# An antibody Fv against a P-II family protein from Treponema parvum

The binder covers a largely helical surface of this nitrogen regulatory protein, where acidic side chains and lysines mingle with tyrosines. Every structure and binding outcome described here is a model's prediction, not a measurement.

Target sequence: MPDTGDEKIKLRRLEIICSQSIAEDMLEGFKYKKIKCYTQFPSVMGSGYSVPKLGDSIWPQLNTMFIVYCTKDDAKKIRELITDLRKQYVGEGLACYVSKAKEW

Starting design: VH: QVQLQQSGAELMKPGASVKISCKSTGYELSLYRIEWIKQRPGHGLEWIGEIDPSDGETNYNEKFKGKATFTADTSSNTAYMQLSSLTFEDSAVYYCARLNRGYRGVIIEYWGQGTSVTVSS VL: DIVMTQSPSSLSASLGGRVTITCKASQDIKNKLGWYQHRPGKGPRLLIHYASRLQPGIPSRFSGGGSGRDYSFNISNLEPEDIATYYCLQLYSPPTFGGGTKLEIK

Predicted structure:
Amino acid sequence: MPDTGDEKIKLRRLEIICSQSIAEDMLEGFKYKKIKCYTQFPSVMGSGYSVPKLGDSIWPQLNTMFIVYCTKDDAKKIRELITDLRKQYVGEGLACYVSKAKEW
Amino acid sequence: QVQLQQSGAELMKPGASVKISCKSTGYELSLYRIEWIKQRPGHGLEWIGEIDPSDGETNYNEKFKGKATFTADTSSNTAYMQLSSLTFEDSAVYYCARLNRGYRGVIIEYWGQGTSVTVSS
Amino acid sequence: DIVMTQSPSSLSASLGGRVTITCKASQDIKNKLGWYQHRPGKGPRLLIHYASRLQPGIPSRFSGGGSGRDYSFNISNLEPEDIATYYCLQLYSPPTFGGGTKLEIK
């Protein structure tokens, strides 16, 4: 589709990695912010600043990951959602990385 | 710092209309829904409805349909509620508030200071 | 609409004492209930969210509990600044408030 307004099609890719305890709130937050298009990886292993989440007998927890391709405005909505959730889940892992994206 | 600053008190006559403003600072208005709440003396608090300033979507309490109209101006970071055909029952303090995400649901955490509307002949 | 029945409508208690306020919902609200402190001339202040979760910066002498339709709110070690009206609010459906409880310190 030809782009007739560059400021209307400024895509962002968000990579969100969070503990499984946060995942339900993230999904409901997407609904409230009208973020309809995302991909979820519901059980991923990871290690960071919190205890490891490897899904084994020593570290039984897992992370979830979301990938969102969206507008810049929707990315701002997601940033505010993440800010709100970090306030409620003190001490839990919630990471978000953003990059620019172009749809082919 | 998130703040909601409301317009000042209004003294109105029956049948008139009034428009209350709610200016947000410390965040972009388009990113959060704005709730409107009525407090009549002796009647507690009632939810009037909400607006999503990003697209103008509104949800009204059935009791206030036709009474209240919400708008938002994202360029001025200000939400508005207009009350029409004022009666004595519209005499109240009106609040705007911001809807936030909380644990397993939403919360209404940030409130304006309130706007007193007095309807008298 | 979900009706929130809050009791009592008013309370009088001594400094250092303890008070309990209750809200009963007309149906299960899945713990989606907040407790607010309201003083005239200011906006309501959120104290407790999700029935029992204390908001950041709120003293631990405030607490909440319950589930389903039946919820409670407690203030211990009452201080003069606790003079206010308290409301519950359900956010399971379109928001509805309890009738409020006016707290006075004697």

Binder residues are marked HC (heavy chain) or LC (light chain) and numbered sequentially along each chain. Unmarked residues belong to the target. Each variant is compared with the working design, the best so far, which changes only when a variant is carried forward.

## HC N to S at position 100 and R to G at position 104

What happens when these CDR-H3 side chains shrink? The pair is expected to hurt. HC N100 only grazes D84, but HC R104 makes a salt bridge with E24 and a backbone hydrogen bond to D25. Glycine cannot keep that bridge and may loosen the loop, though the variant has no reliable pose to confirm this.

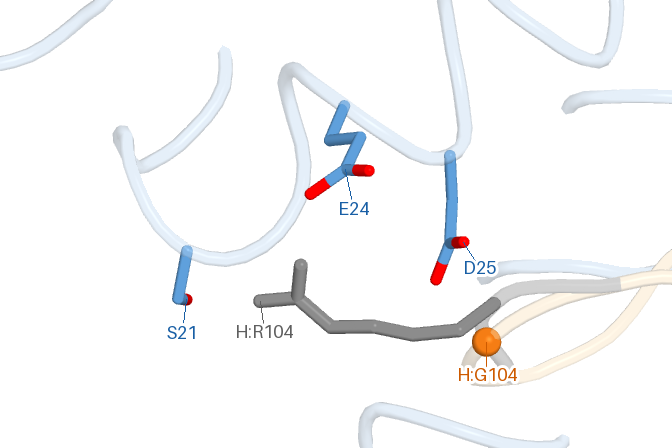
HC R to G at position 104 near S21, E24 and D25, with the old side chain gray, the new one orange and target residues blue. In every panel, a dashed line is a polar contact in that particular model; some don't hold up in repeat predictions, and the text doesn't count them.

## HC R to K at position 33 and S to P at position 54

How do lysine in CDR-H1 and proline in CDR-H2 fare together? They are predicted to weaken binding. HC R33 hydrogen-bonds to the Y32 backbone, close to the like-charged K34, and HC S54 hydrogen-bonds to K77. Proline lacks serine's hydroxyl and restricts the backbone, but with the variant's placement uncertain, neither substitution can be singled out.

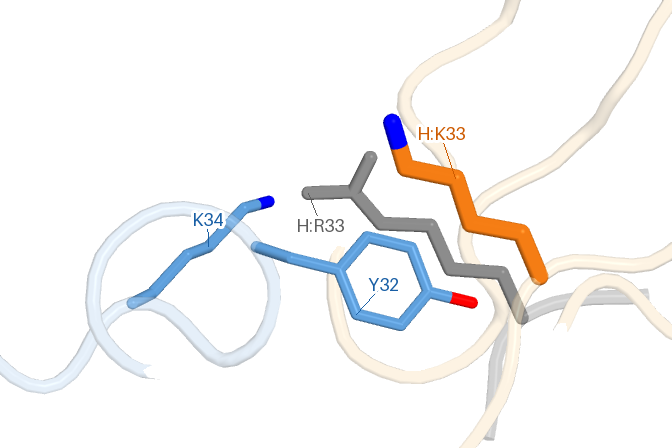
HC R to K at position 33, beside Y32 and K34.

## HC E to W at position 57 and L to Y at position 99

What do two aromatic rings bring? By the model, this variant is far less likely to bind. HC E57 in CDR-H2 forms a salt bridge with K34, and HC L99 in CDR-H3 rests against Y32. No dependable pose emerges; the lost charge, the added bulk or both could be responsible.

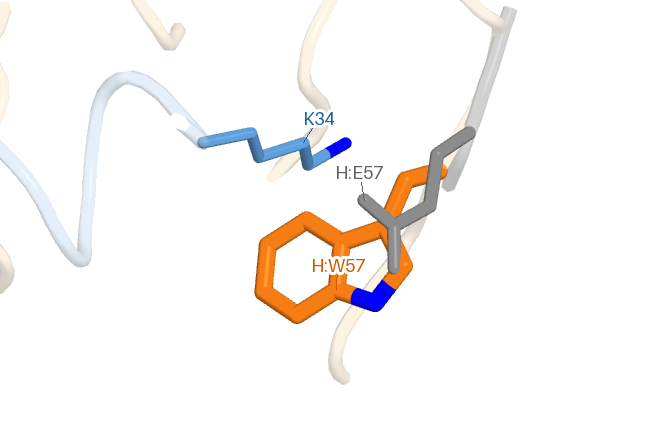
HC E to W at position 57, with K34.

## HC R to K at position 33 and V to P at position 106

What if this lysine comes with a proline in CDR-H3? The combination is predicted to stabilize the complex and becomes the working design. HC K33 lies against Y32 and keeps a backbone-mediated hydrogen bond with it, while HC P106 gives up valine's contact with that tyrosine.

Elsewhere, HC N100 gains a hydrogen bond to D84 and HC R101 reaches Y32. HC Y32 loses its packing against E80 and D84, and HC S54 loses its bond to K77. Less repulsion from K34 or a stiffer loop might explain the gain, but neither substitution is tested alone.

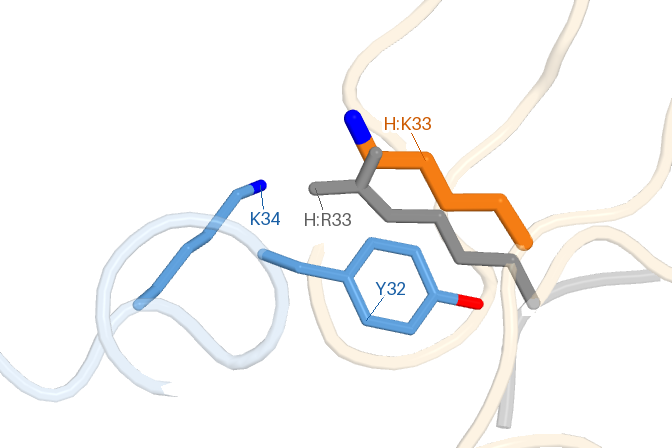
HC R to K at position 33, shown with Y32 and K34.

## HC Y to M at position 32 and Y to T at position 103

How does replacing two binder tyrosines turn out? It is expected to hurt badly. HC Y32 in CDR-H1 hydrogen-bonds to E80 and D84, which methionine's side chain cannot reproduce. HC Y103 in CDR-H3 leans on Y89, which threonine may be too short to reach. The model cannot place this variant with confidence.

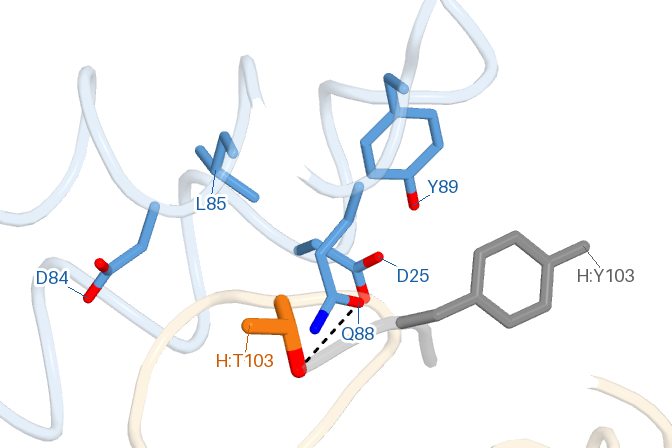
HC Y to T at position 103, amid D25, D84, L85, Q88 and Y89.

## HC R to N at position 101 and Y to E at position 103

What follows from putting asparagine and glutamate into CDR-H3? The pair is predicted to be very harmful. HC R101 lies along E28 and Y32 and forms a salt bridge with E28. Asparagine has neither its reach nor its charge, and glutamate trades the ring against Y89 for a negative charge near an acidic patch. These explanations are tentative, since no convincing pose results.

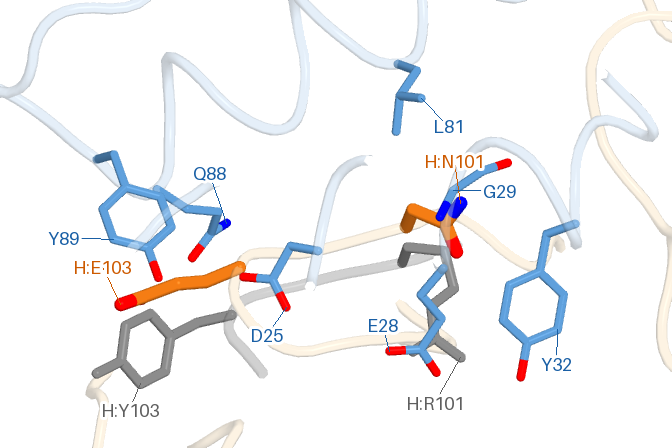
HC R to N at position 101 and Y to E at position 103, with D25, E28, G29, Y32, L81, Q88 and Y89.

## HC G to K at position 102

What does a lysine do here in CDR-H3? It is predicted to destabilize the complex severely. HC G102 merely brushes D25 and Q88, and the variant has no trustworthy pose. Although lysine might seem to suit the nearby D25, the loop probably needs glycine's small size or backbone freedom.

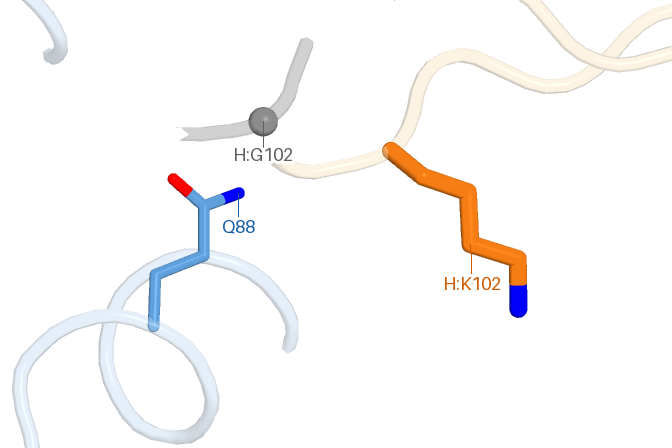
HC G to K at position 102, next to Q88.

## HC R to K at position 104 and LC R to W at position 53

How does exchanging an arginine on each chain play out? The variant is less likely to bind, by the model. HC K104 keeps the backbone hydrogen bond to D25 but loses arginine's salt bridge with E24 and its bond to the S21 backbone. In CDR-L2, LC W53 makes no lasting contact where arginine bonded to the Q88 backbone. HC Y103 now touches Q88, apparently too little to offset the lost polar contacts.

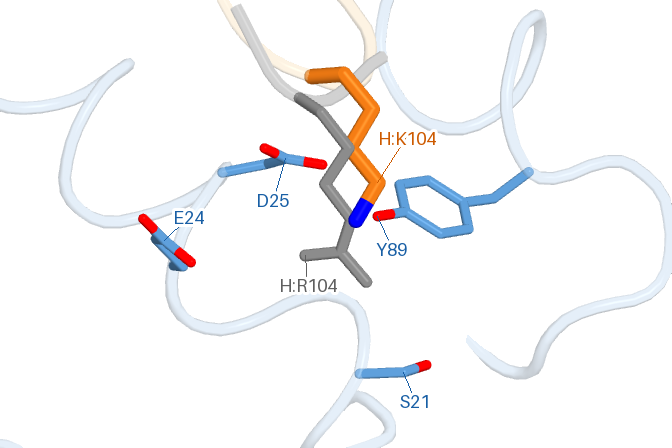
HC R to K at position 104, with S21, E24, D25 and Y89.

## HC L to N at position 31

What is the effect of a polar side chain at this CDR-H1 position? It is predicted to weaken binding. HC L31 nestles against K76, K77 and E80. Asparagine keeps the backbone hydrogen bond to K33 and both touches and hydrogen-bonds to E80, but leaves the two lysines. The salt bridge from HC E28 to K76 also disappears. Lysine has a long hydrocarbon stem, so a nonpolar partner plausibly suits this charged patch.

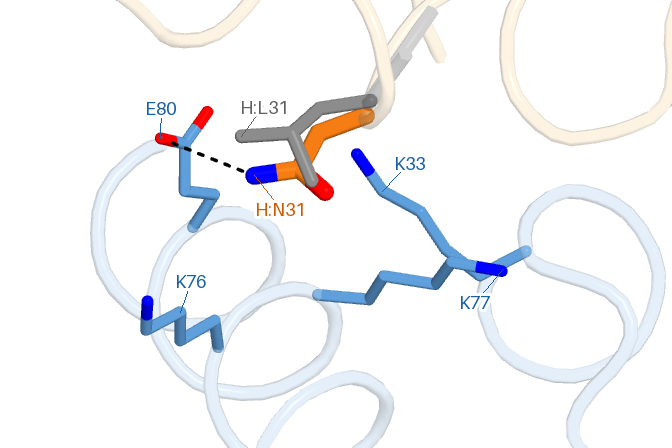
HC L to N at position 31, among K33, K76, K77 and E80.

## HC S to I at position 54 and D to L at position 55

How does a more hydrophobic CDR-H2 perform? A large loss of binding is predicted. HC S54 hardly meets K77 in the working design, but HC D55 forms a salt bridge with K34. Removing that charge is a reasonable suspect, although isoleucine may also crowd the loop and no clear pose settles the matter.

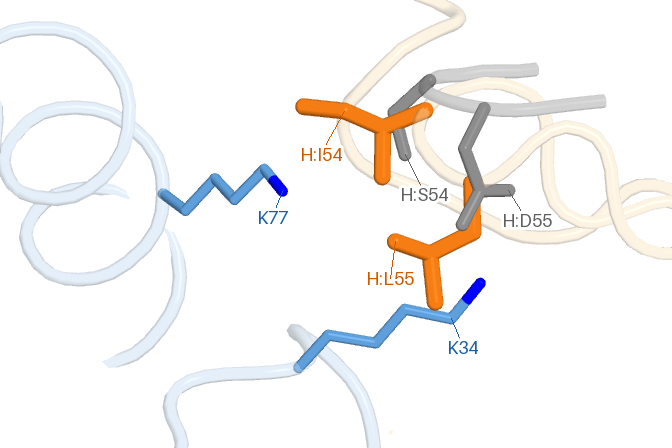
HC D to L at position 55 and S to I at position 54, overlaid on the earlier design's pose with K34 and K77.

## HC R to I at position 104 and LC R to Q at position 53

What if both arginines become neutral? This is expected to hurt greatly. Isoleucine cannot replace the side-chain bonds of HC R104 to S21 and E24, and glutamine may fall short of the Q88 backbone that LC R53 reaches. The variant's pose is unresolved, so the share of each is unknown.

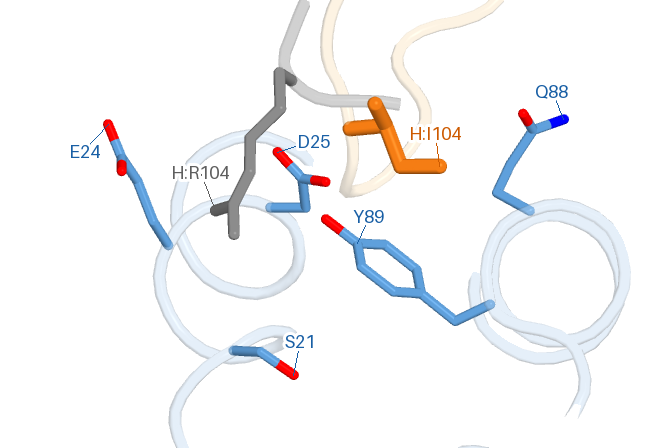
HC R to I at position 104, overlaid on the earlier design's pose with S21, E24, D25, Q88 and Y89.

## HC K to V at position 33

How does a short, branched residue compare? By the model, it makes the design much less likely to bind. HC K33 packs and hydrogen-bonds with Y32, whereas the valine variant finds no secure pose. Both arginine and lysine engage Y32, suggesting that length, positive charge or both matter here.

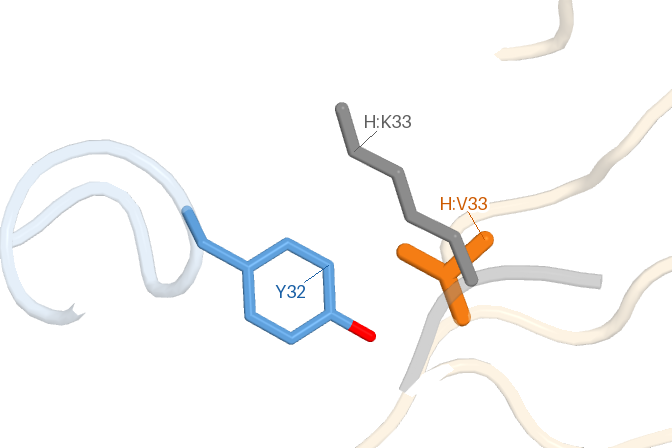
HC K to V at position 33, facing Y32.

## HC R to F at position 101 and R to K at position 104

What comes of pairing phenylalanine and lysine in CDR-H3? They are predicted to strengthen binding, and both enter the working design. HC F101 gives up the E28 salt bridge but spreads across D25, E28, G29, Y32 and L81. Because G29 has no side chain, it plausibly leaves room for a flat ring on the helix. HC K104 again keeps only its backbone bond to D25.

HC Y32 regains packing on E80, HC S54 bonds to K77 again, and HC P106 meets Y32. Meanwhile, HC K33 loses contact with Y32, and HC L99 loses a backbone hydrogen bond to it. The ring is an appealing explanation, but its contribution is not isolated.

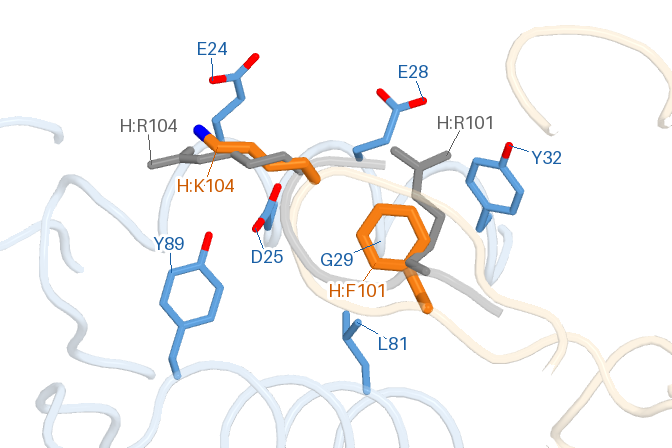
HC R to F at position 101 and R to K at position 104, with E24, D25, E28, G29, Y32, L81 and Y89.

## HC D to Y at position 55 and Y to K at position 103

How do these changes to CDR-H2 and CDR-H3 combine? They are predicted to be strongly harmful. The first removes a salt bridge with K34, and the second removes a ring lying against Q88 and Y89. Either loss could matter, and the model offers no firm pose to distinguish them.

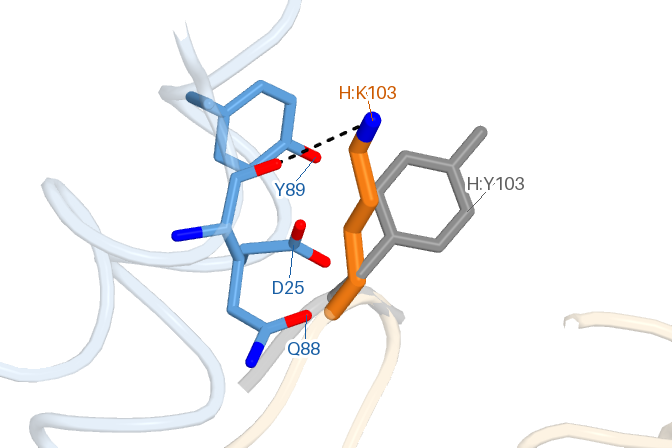
HC Y to K at position 103, near D25, Q88 and Y89.

## HC L to G at position 99

What happens when this CDR-H3 side chain is removed? The substitution is expected to help and is carried forward. HC G99 scarcely reaches Y32, where leucine packed. However, HC K33 returns to that tyrosine, and HC N100 gains a backbone hydrogen bond with Y32 and a hydrogen bond to K33. HC Y32 loses its bond to D84, and HC F101 leaves L81. Extra room or flexibility may let neighbors settle, consistent with the poor prediction for the variant carrying tyrosine here.

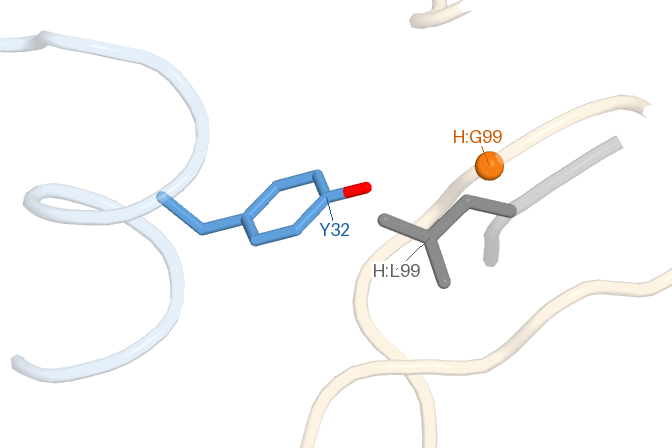
HC L to G at position 99, beside Y32.

## The resulting design

The best design carries five HC substitutions: R to K at position 33, L to G at position 99, R to F at position 101, R to K at position 104 and V to P at position 106. By the model, it is far more likely to bind than the starting design, and its interface is predicted with moderate confidence.

Final design: VH: QVQLQQSGAELMKPGASVKISCKSTGYELSLYKIEWIKQRPGHGLEWIGEIDPSDGETNYNEKFKGKATFTADTSSNTAYMQLSSLTFEDSAVYYCARGNFGYKGPIIEYWGQGTSVTVSS VL: DIVMTQSPSSLSASLGGRVTITCKASQDIKNKLGWYQHRPGKGPRLLIHYASRLQPGIPSRFSGGGSGRDYSFNISNLEPEDIATYYCLQLYSPPTFGGGTKLEIK

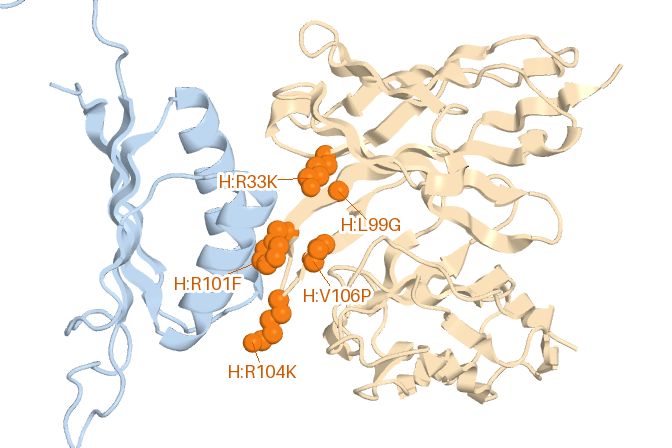
The final complex, with the target pale blue, the binder pale orange and side chains that differ from the start as orange spheres.

## What this target wants

The predictions favor surrounding Y32 with HC K33, the HC N100 backbone, HC F101 and HC P106, with the phenylalanine extending over D25, E28 and G29. Single substitutions support a long, positive side chain at HC 33, glycine at HC 99 and HC 102, and nonpolar leucine at HC 31 against K76, K77 and E80.

Evidence from paired substitutions is less specific. It favors keeping acidic HC D55 and HC E57, which join HC D52 around K34, and keeping HC Y32 at E80, HC Y103 at Q88 and Y89, and LC R53 at Q88. At HC 104, only arginine and lysine appear in favored designs, although the salt bridge with E24 seems dispensable.

The predictions argue against bulk at HC 99 or HC 102, valine at HC 33, asparagine at HC 31, hydrophobic replacements in CDR-H2 and removal of the contacting tyrosines.